Target, a BetR domain-containing protein from Micrococcales (possibly a single domain of it): MDKNRVTKQIARRVSSAIADRGFDVQSVAQAADITTPDLTDRLQGRVEFEVDVLVRVGGFMRFPVTRFMEVAA

Starting antibody Fv: VH: QVQLQETGGGLVQPGGSMKISCVTSGFTSDFYYISWVRQSPGKGLEWVAEIIIYSSGSTTYYAPSVKGRFTVSRDDSQNMVYLQMNNLRAEDTGIYYCAQGDDYYFGMQYWGQGTTVTVSS VL: DIVLTQTPLTLPVSPGQRATISCRASQSLSGSGISGLNWYQQKPGQPPKLLVHAASNLASGVPARFSGSGSGTDFTLTIHPVEPEDFATYYCQQASQIPLTFGGGTKLEIK

Computed backbone of the complex, before any changes:
């Protein structure tokens, strides 16, 4: 419940950052050292983002990891 | 207070190897970046490599000019970040700085004084 | 790689005057409300010192006479009024994508 909301919220924020920063999903997956299907599962909220994946995505895009993890109560 | 200091520079022949170190202190965050930046009269400032350090691990990135030749690593017990440089070339000559930033600044807020690496026959 | 072109290469000014330094990027550095463009000052024998991050945010302890502006591909650093301690070389640096890259520098000189 709260877990599922948090997972989907993080997925939405990562998806928005990818689009707004002009990256493509394949390049981001490669930088995160996961497959494109695996990244897609996480972007769609089907699987939680692991911390190490979030760090790799944020580092590659030069986007603050803390903005991905901000959760509204 | 964050402080950084590089050590280990010197003279090395082309094709040789050298390991330089960055001693770090005063960090208050479990999440921070250490970048290696070099400077030479011919090429100015050049970002070389980076390690992102977080509570459960680290991630590294490299400039194309050094990828495959340089490796960044760390020793948590010694507050040390290392740059292993292999197959060195004349164009690797310069002053090497370690610099620290975090995701708030995205810039390199704290810098060491630099260590000189000279690659010459 | 993103190429940053700084102009001018050398900028002679007198203390009290305004100095304007330009940085042009080969592609946009802006997105999600962030412009990944930083400015550094470097004096001889010293490491670079961060002045501005994210195009317009002054780093801690930097005097208000420094300001950064711009978005997309065009950015400026302005110093007004120029003080004697401001004569140095200024570099822009993009933090929008890896590899991080620097401009070639602008040397601010006494006129």
């Amino acid at each position: 419940m709260d877990k599922n909301r948090v997972t989907k919220q993080i997925a939405r924020r990562v998806s928005s950052a990818i689009a707004d920063r002009g990256f493509d999903v394949q390049s981001v997956a490669q930088a995160a050292d996961i497959t494109t299907p695996d990244l897609t599962d996480r972007l769609q909220g089907r699987v939680e983002f692991e911390v190490d994946v979030l760090v790799r995505v944020g580092g590659f895009m030069r986007f603050p990891v803390t903005r991905f993890m901000e959760v509204a109560a | 207070q964050v402080q950084l200091q590089e050590t280990g520079g010197g003279l090395v022949q082309p094709g040789g190897s050298m390991k330089i170190s960055c001693v770090t202190s005063g960090f208050t965050s479990d999440f921070y970046y250490i970048s290696w930046v070099r400077q030479s009269p011919g090429k100015g400032l050049e970002w070389v490599a980076e390690i992102i350090i977080y509570s459960s691990g680290s991630t590294t990135y490299y400039a194309p000019s050094v990828k495959g030749r340089f490796t960044v690593s760390r020793d948590d017990s010694q507050n040390m970040v290392y740059l292993q440089m292999n197959n060195l070339r004349a164009e690797d000559t310069g002053i090497y700085y370690c610099a620290q930033g975090d995701d708030y600044y995205f810039g390199m807020q704290y810098w060491g004084q630099g260590t000189t690496v000279t690659v010459s026959s | 790689d993103i190429v940053l072109t700084q102009t001018p290469l050398t900028l002679p000014v007198s203390p009290g005057q305004r100095a304007t330094i330009s940085c042009r990027a080969s592609q946009s550095l802006s997105g999600s409300g962030i412009s990944g463009l930083n400015w550094y000052q470097q004096k001889p024998g010293q490491p670079p010192k961060l002045l501005v991050h994210a195009a317009s945010n002054l780093a801690s302890g930097v005097p208000a006479r420094f300001s950064g502006s711009g978005s997309g591909t065009d950015f400026t650093l302005t110093i007004h009024p120029v003080e004697p301690e401001d004569f140095a070389t200024y570099y822009c640096q993009q933090a929008s994508q890896i590899p991080l890259t620097f401009g070639g520098g602008t040397k601010l000189e006494i006129k």

The site is mostly helical. It combines a largely nonpolar surface (target F23, V55, G59, F60, F63, P64 and V65) with charged residues, including D20, R21, D52, R56 and R62. At the start, target R62 forms a salt bridge with VH E50 and is surrounded by VH F106, VL I98 and VL L100. VH F31 and Y54 cover target V55, while VL S32 and I34 lie against target F63.

Residues are numbered sequentially along each chain, not by an antibody scheme. All structures and binding effects here are computed, not measured.

The first candidate changes Q to N at position 97 of VL, and with this mutation affinity will probably fall sharply. The glutamine, in CDR-L3, only grazes target F23, F60 and R62. Asparagine keeps the amide on a shorter side chain, yet the complex can no longer be modelled reliably. Reach may matter, though such light contacts do not explain so large a loss.

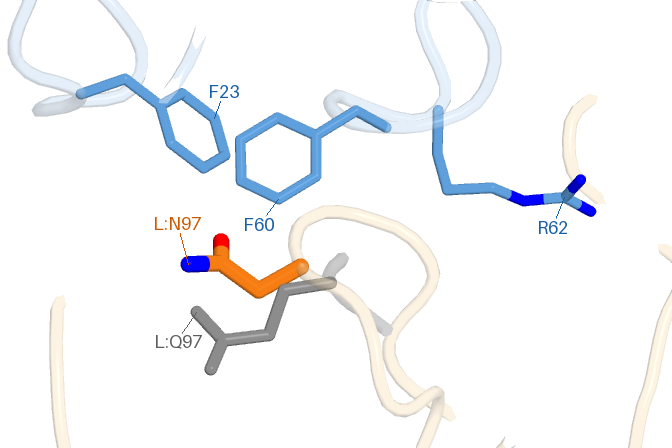
Q to N at VL position 97, with the old side chain in gray, the new one in orange, and target F23, F60 and R62 in blue. These views use one predicted model apiece and draw its polar contacts as dashes; the discussion ignores those that don't recur across predictions.

With the parent sequence as the baseline, Y to K at position 54 of VH plus G to Y at position 31 of VL greatly lowers predicted affinity. In the parent, VH Y54 rests on target D52 and V55, and VL G31 brushes target D20 and R21. The candidate has no dependable pose. Losing a ring in CDR-H2 or adding one in CDR-L1 could be responsible.

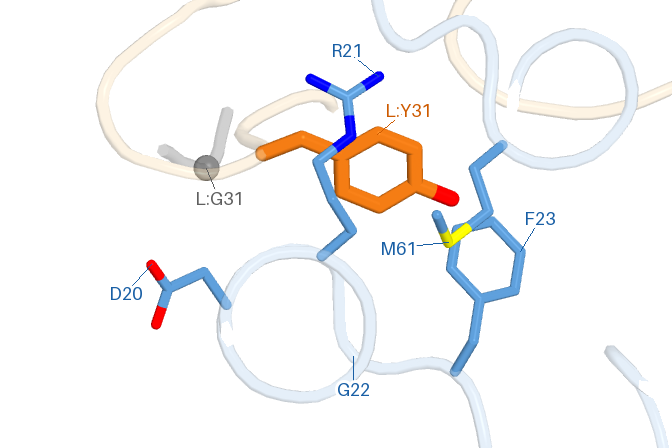
G to Y at VL position 31, overlaid on the parent's pose near target D20, R21, G22, F23 and M61.

For S to F at position 96 of VL, the predicted call is much better binding. This CDR-L3 serine scarcely reaches target R21, F23, M61 and R62. Phenylalanine settles against R21 and F23, and VL I98 gains a backbone-to-backbone hydrogen bond with target F60. The ring plausibly fills space beside an aromatic neighbour and the long arginine side chain. This candidate becomes the parent sequence.

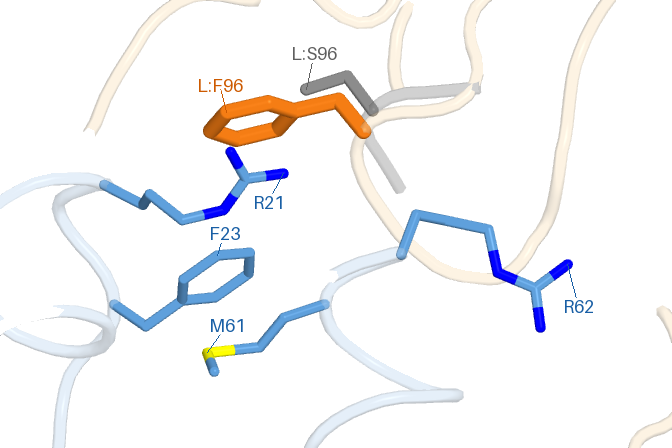
S to F at VL position 96, with target R21, F23, M61 and R62.

If D changes to T at position 103 of VH, affinity will probably drop steeply. The CDR-H3 aspartate lies at the edge of target P64, whereas the threonine makes a backbone hydrogen bond to target R21 in a shifted pose. VH F31 and I52 leave target V55 for P64 and G59 respectively, which appears to be a poor exchange.

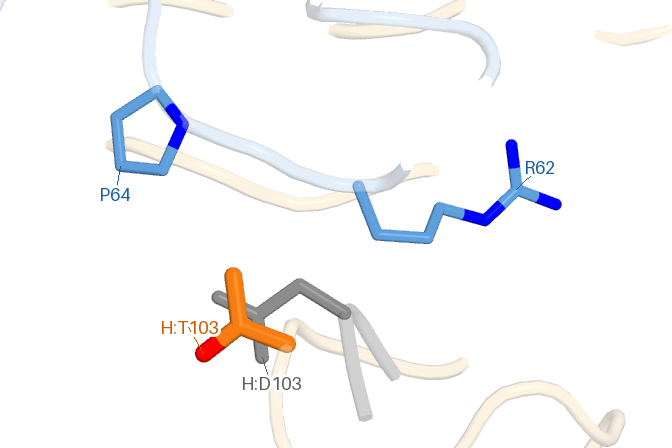
D to T at VH position 103, with target R62 and P64.

Relative to the parent sequence, A to S at position 95 of VL keeps predicted affinity near baseline. Either residue at this CDR-L3 position only skims target R21 and R62, so the added hydroxyl seems to find no useful partner. The alanine stays.

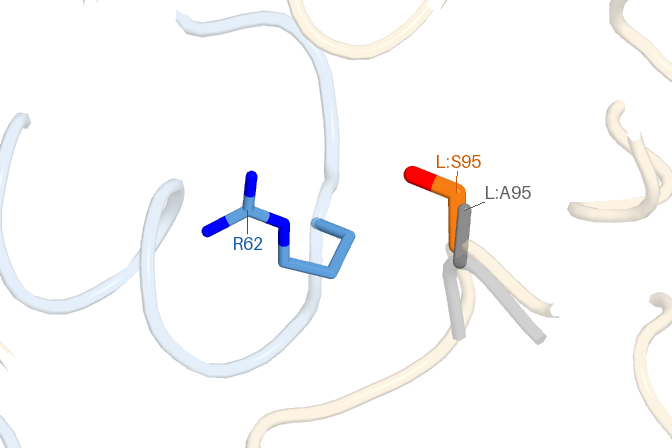
A to S at VL position 95, with target R62.

Y to D at position 104 of VH gets a computed call of better binding. The CDR-H3 tyrosine has no consistent contact with the target, while aspartate comes just within reach of target P64 and T66. A small acidic residue may suit the rim of this arginine-rich site better than an unused ring, although no salt bridge is seen. The mutation is carried forward.

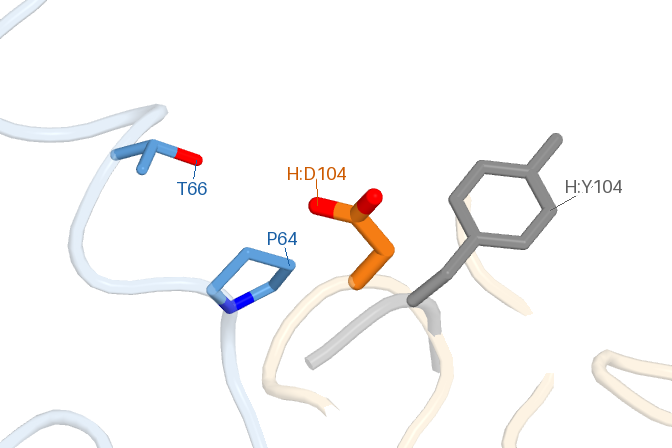
Y to D at VH position 104, with target P64 and T66.

In the event of S to V at position 56 of VH, affinity will probably decrease. Both residues sit in CDR-H2 at the fringe of target V51 and D52. The losses appear elsewhere: VL Q97 comes off target F23, and VL I98 loses its backbone hydrogen bond with target F60. The local contacts do not explain these changes.

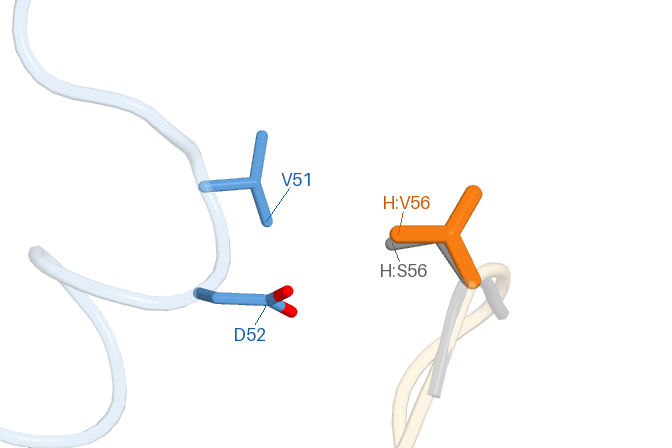
S to V at VH position 56, with target V51 and D52.

Against the same parent sequence, S to E at position 56 of VH lowers modelled affinity substantially. Glutamate gives up serine's faint contact with target V51 and D52 and finds no stable replacement. The binder moves, taking VH F31 and I52 off target V55. Repulsion from target D52 may contribute, but neutral valine also does poorly, suggesting that this position prefers a small polar residue.

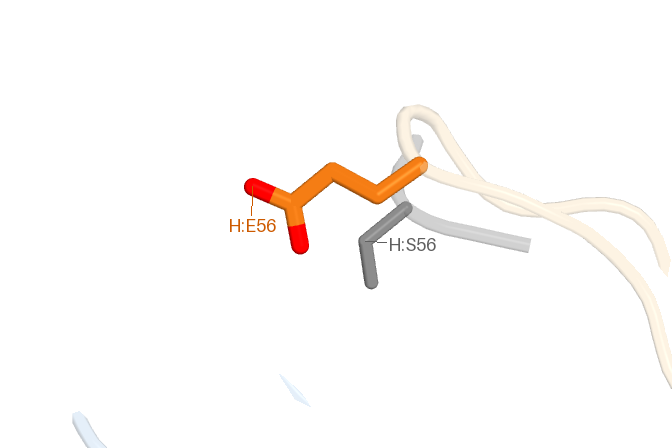
S to E at VH position 56, with no target residue near enough to draw.

For S to Y at position 30 of VL, the prediction is weaker binding. Despite its size, tyrosine makes only the same glancing contact with target D20 as this CDR-L1 serine. Contacts are gained elsewhere, including VH Y33 with target R62 and VH D103 with target P64 and V65, so the contacts leave the decline unexplained.

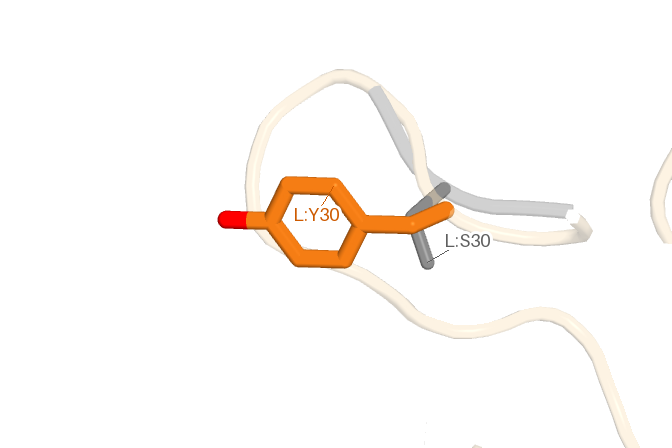
S to Y at VL position 30, with no target residue in drawing range.

With I to L at position 52 of VH, affinity is expected to fall a long way. The CDR-H2 isoleucine presses on target V55, but leucine meets target G59 in an altered pose. VH F31 also leaves target V55, and VH Y54 loses its hydrogen bond to target D52. The two side chains are similar in size and hydrophobicity, so the position of the branch probably matters.

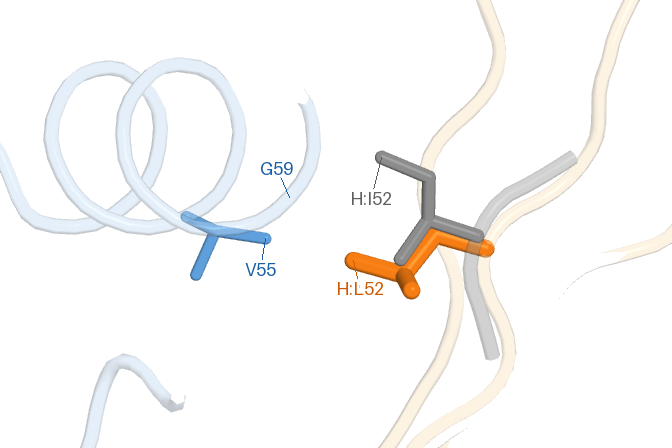
I to L at VH position 52, with target V55 and G59.

Compared with the parent sequence, G to Y at position 31 of VL, now on its own, sharply reduces predicted affinity. Glycine makes a backbone hydrogen bond to target R21. Tyrosine instead lies against target A17, F63 and F68, and the repositioned binder loses VH contacts with target V51 and V55. The parent's arrangement apparently has no room for a ring here.

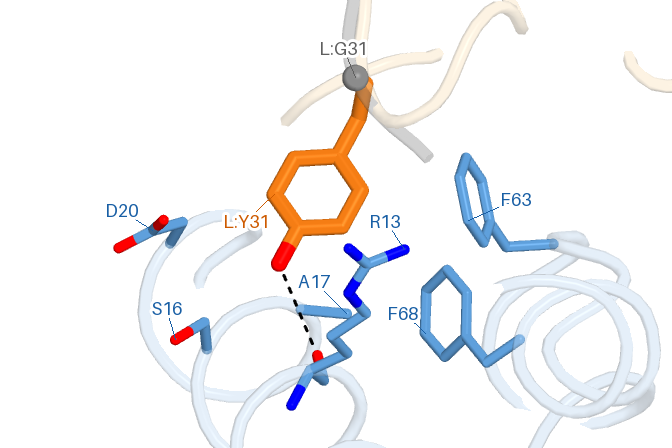
G to Y at VL position 31, with target residues including A17, D20, F63 and F68.

On F to Y at position 96 of VL, the computed call is worse binding. Phenylalanine contacts both target R21 and F23. Tyrosine stays on R21 and adds a backbone hydrogen bond to it, but no longer rests against F23. The extra hydroxyl may keep the ring from seating against its aromatic partner.

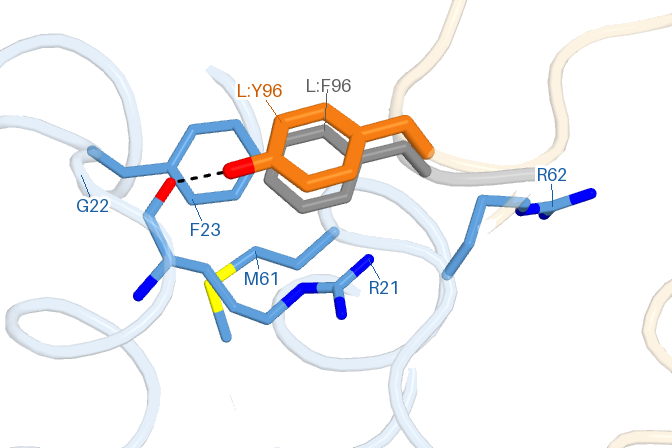
F to Y at VL position 96, with target R21, G22, F23, M61 and R62.

When Y to L at position 54 of VH accompanies I to M at position 98 of VL, affinity will probably decline. Leucine keeps contact with target D52 and V55 and reaches R56, but lacks tyrosine's contact with V51 and hydrogen bond to D52. Methionine stays on target R62 while losing isoleucine's packing and backbone hydrogen bond with target F60. New hydrogen bonds from VH S55 and S56 to target D52 apparently do not compensate, and neither mutation can be blamed alone.

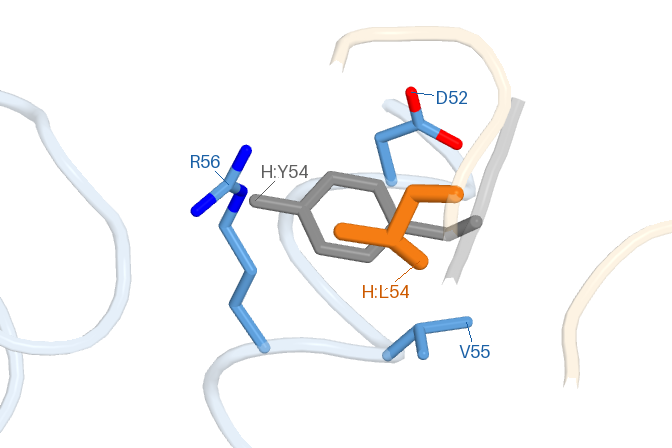
Y to L at VH position 54, with target D52, V55 and R56.

Taking the parent sequence as the baseline, T to D at position 59 of VH with F to L at position 96 of VL cuts predicted affinity heavily. In the parent, VH T59 in CDR-H2 leans on target R56, and VL F96 on target R21 and F23. Aspartate could in principle pair with R56, but no trustworthy pose emerges, and its effect cannot be separated from the loss of the ring.

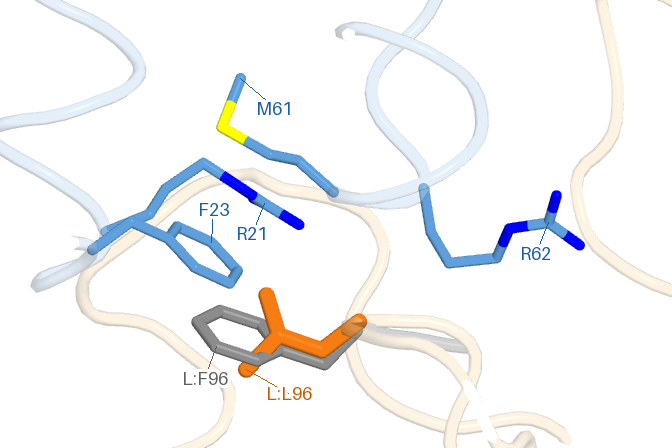
F to L at VL position 96, overlaid on the parent's pose near target R21, F23, M61 and R62.

For D to T at position 103 together with Y to T at position 105, both in VH, the predicted call is better binding. Position 103 goes from brushing target P64 and T66 to brushing only P64, and position 105 has no lasting contact before or after. Elsewhere, VH F106 gains contact with target G59, and VL S32 a hydrogen bond to target D20. The same mutation at 103 fares badly with tyrosines at 104 and 105, so its effect seems to depend on the rest of CDR-H3. Both mutations enter the parent sequence.

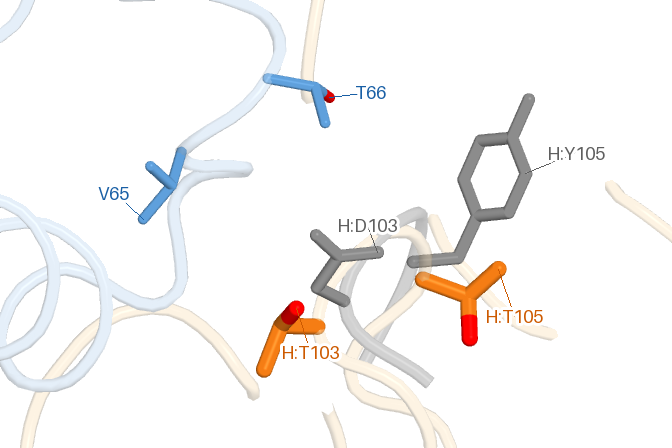
D to T at VH position 103 and Y to T at VH position 105, with target V65 and T66.

If Q changes to D at position 97 of VL, affinity will probably decrease greatly. In this parent, glutamine lies against target F23, whereas aspartate only grazes target R21. The binder shifts, gaining a salt bridge between VH D30 and target R56 but pulling VH F31 off target V55 and V65. Asparagine also does poorly here, which points to side-chain length more than charge.

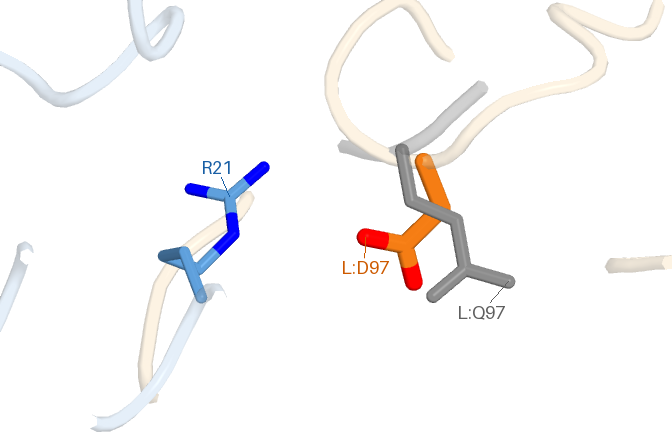
Q to D at VL position 97, with target R21.

The best design overall carries S to F at position 96 of VL and, in VH, D to T at 103, Y to D at 104 and Y to T at 105. It is predicted to bind far better than the start, with a confidently modelled interface.

Final Fv: VH: QVQLQETGGGLVQPGGSMKISCVTSGFTSDFYYISWVRQSPGKGLEWVAEIIIYSSGSTTYYAPSVKGRFTVSRDDSQNMVYLQMNNLRAEDTGIYYCAQGDTDTFGMQYWGQGTTVTVSS VL: DIVLTQTPLTLPVSPGQRATISCRASQSLSGSGISGLNWYQQKPGQPPKLLVHAASNLASGVPARFSGSGSGTDFTLTIHPVEPEDFATYYCQQAFQIPLTFGGGTKLEIK

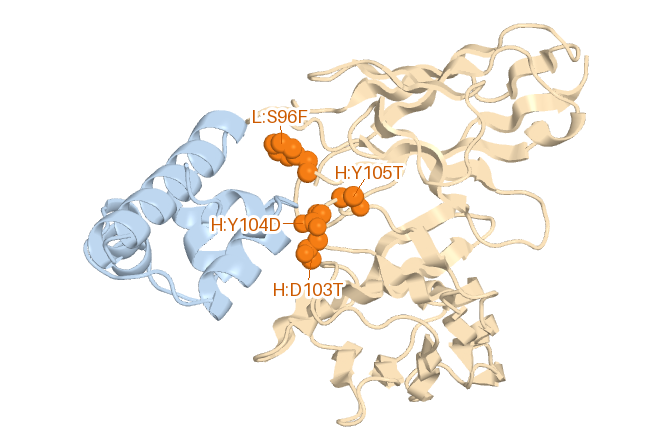
The whole final complex, with the target in pale blue, the binder in pale orange and side chains that differ from the start as orange spheres.

The predictions favor a binder that encloses target R62 with an acid at VH 50 and hydrophobic side chains at VH 106, VL 98 and VL 100, though this rests on modelled contacts and not on single mutations. Target R21 and F23 are best served by phenylalanine at VL 96, with the full length of glutamine beside it at VL 97. Around target V55, the favored VH residues are F31, the β-branched I52 and Y54, which also hydrogen-bonds to target D52. VH T59 and Y61 hold the neighbouring target R56, G59 and F60. At VH 103 to 105, the small polar set of T, D and T is favored as a group, with D104 hydrogen-bonding to target T66 in the final model.

The predictions argue against larger residues at VL 30, VL 31 and VH 56, shorter ones at VL 97, and tyrosine in place of phenylalanine at VL 96. Above all, they disfavor mutations that pull VH F31 off target V55, even when the shifted pose offers new contacts.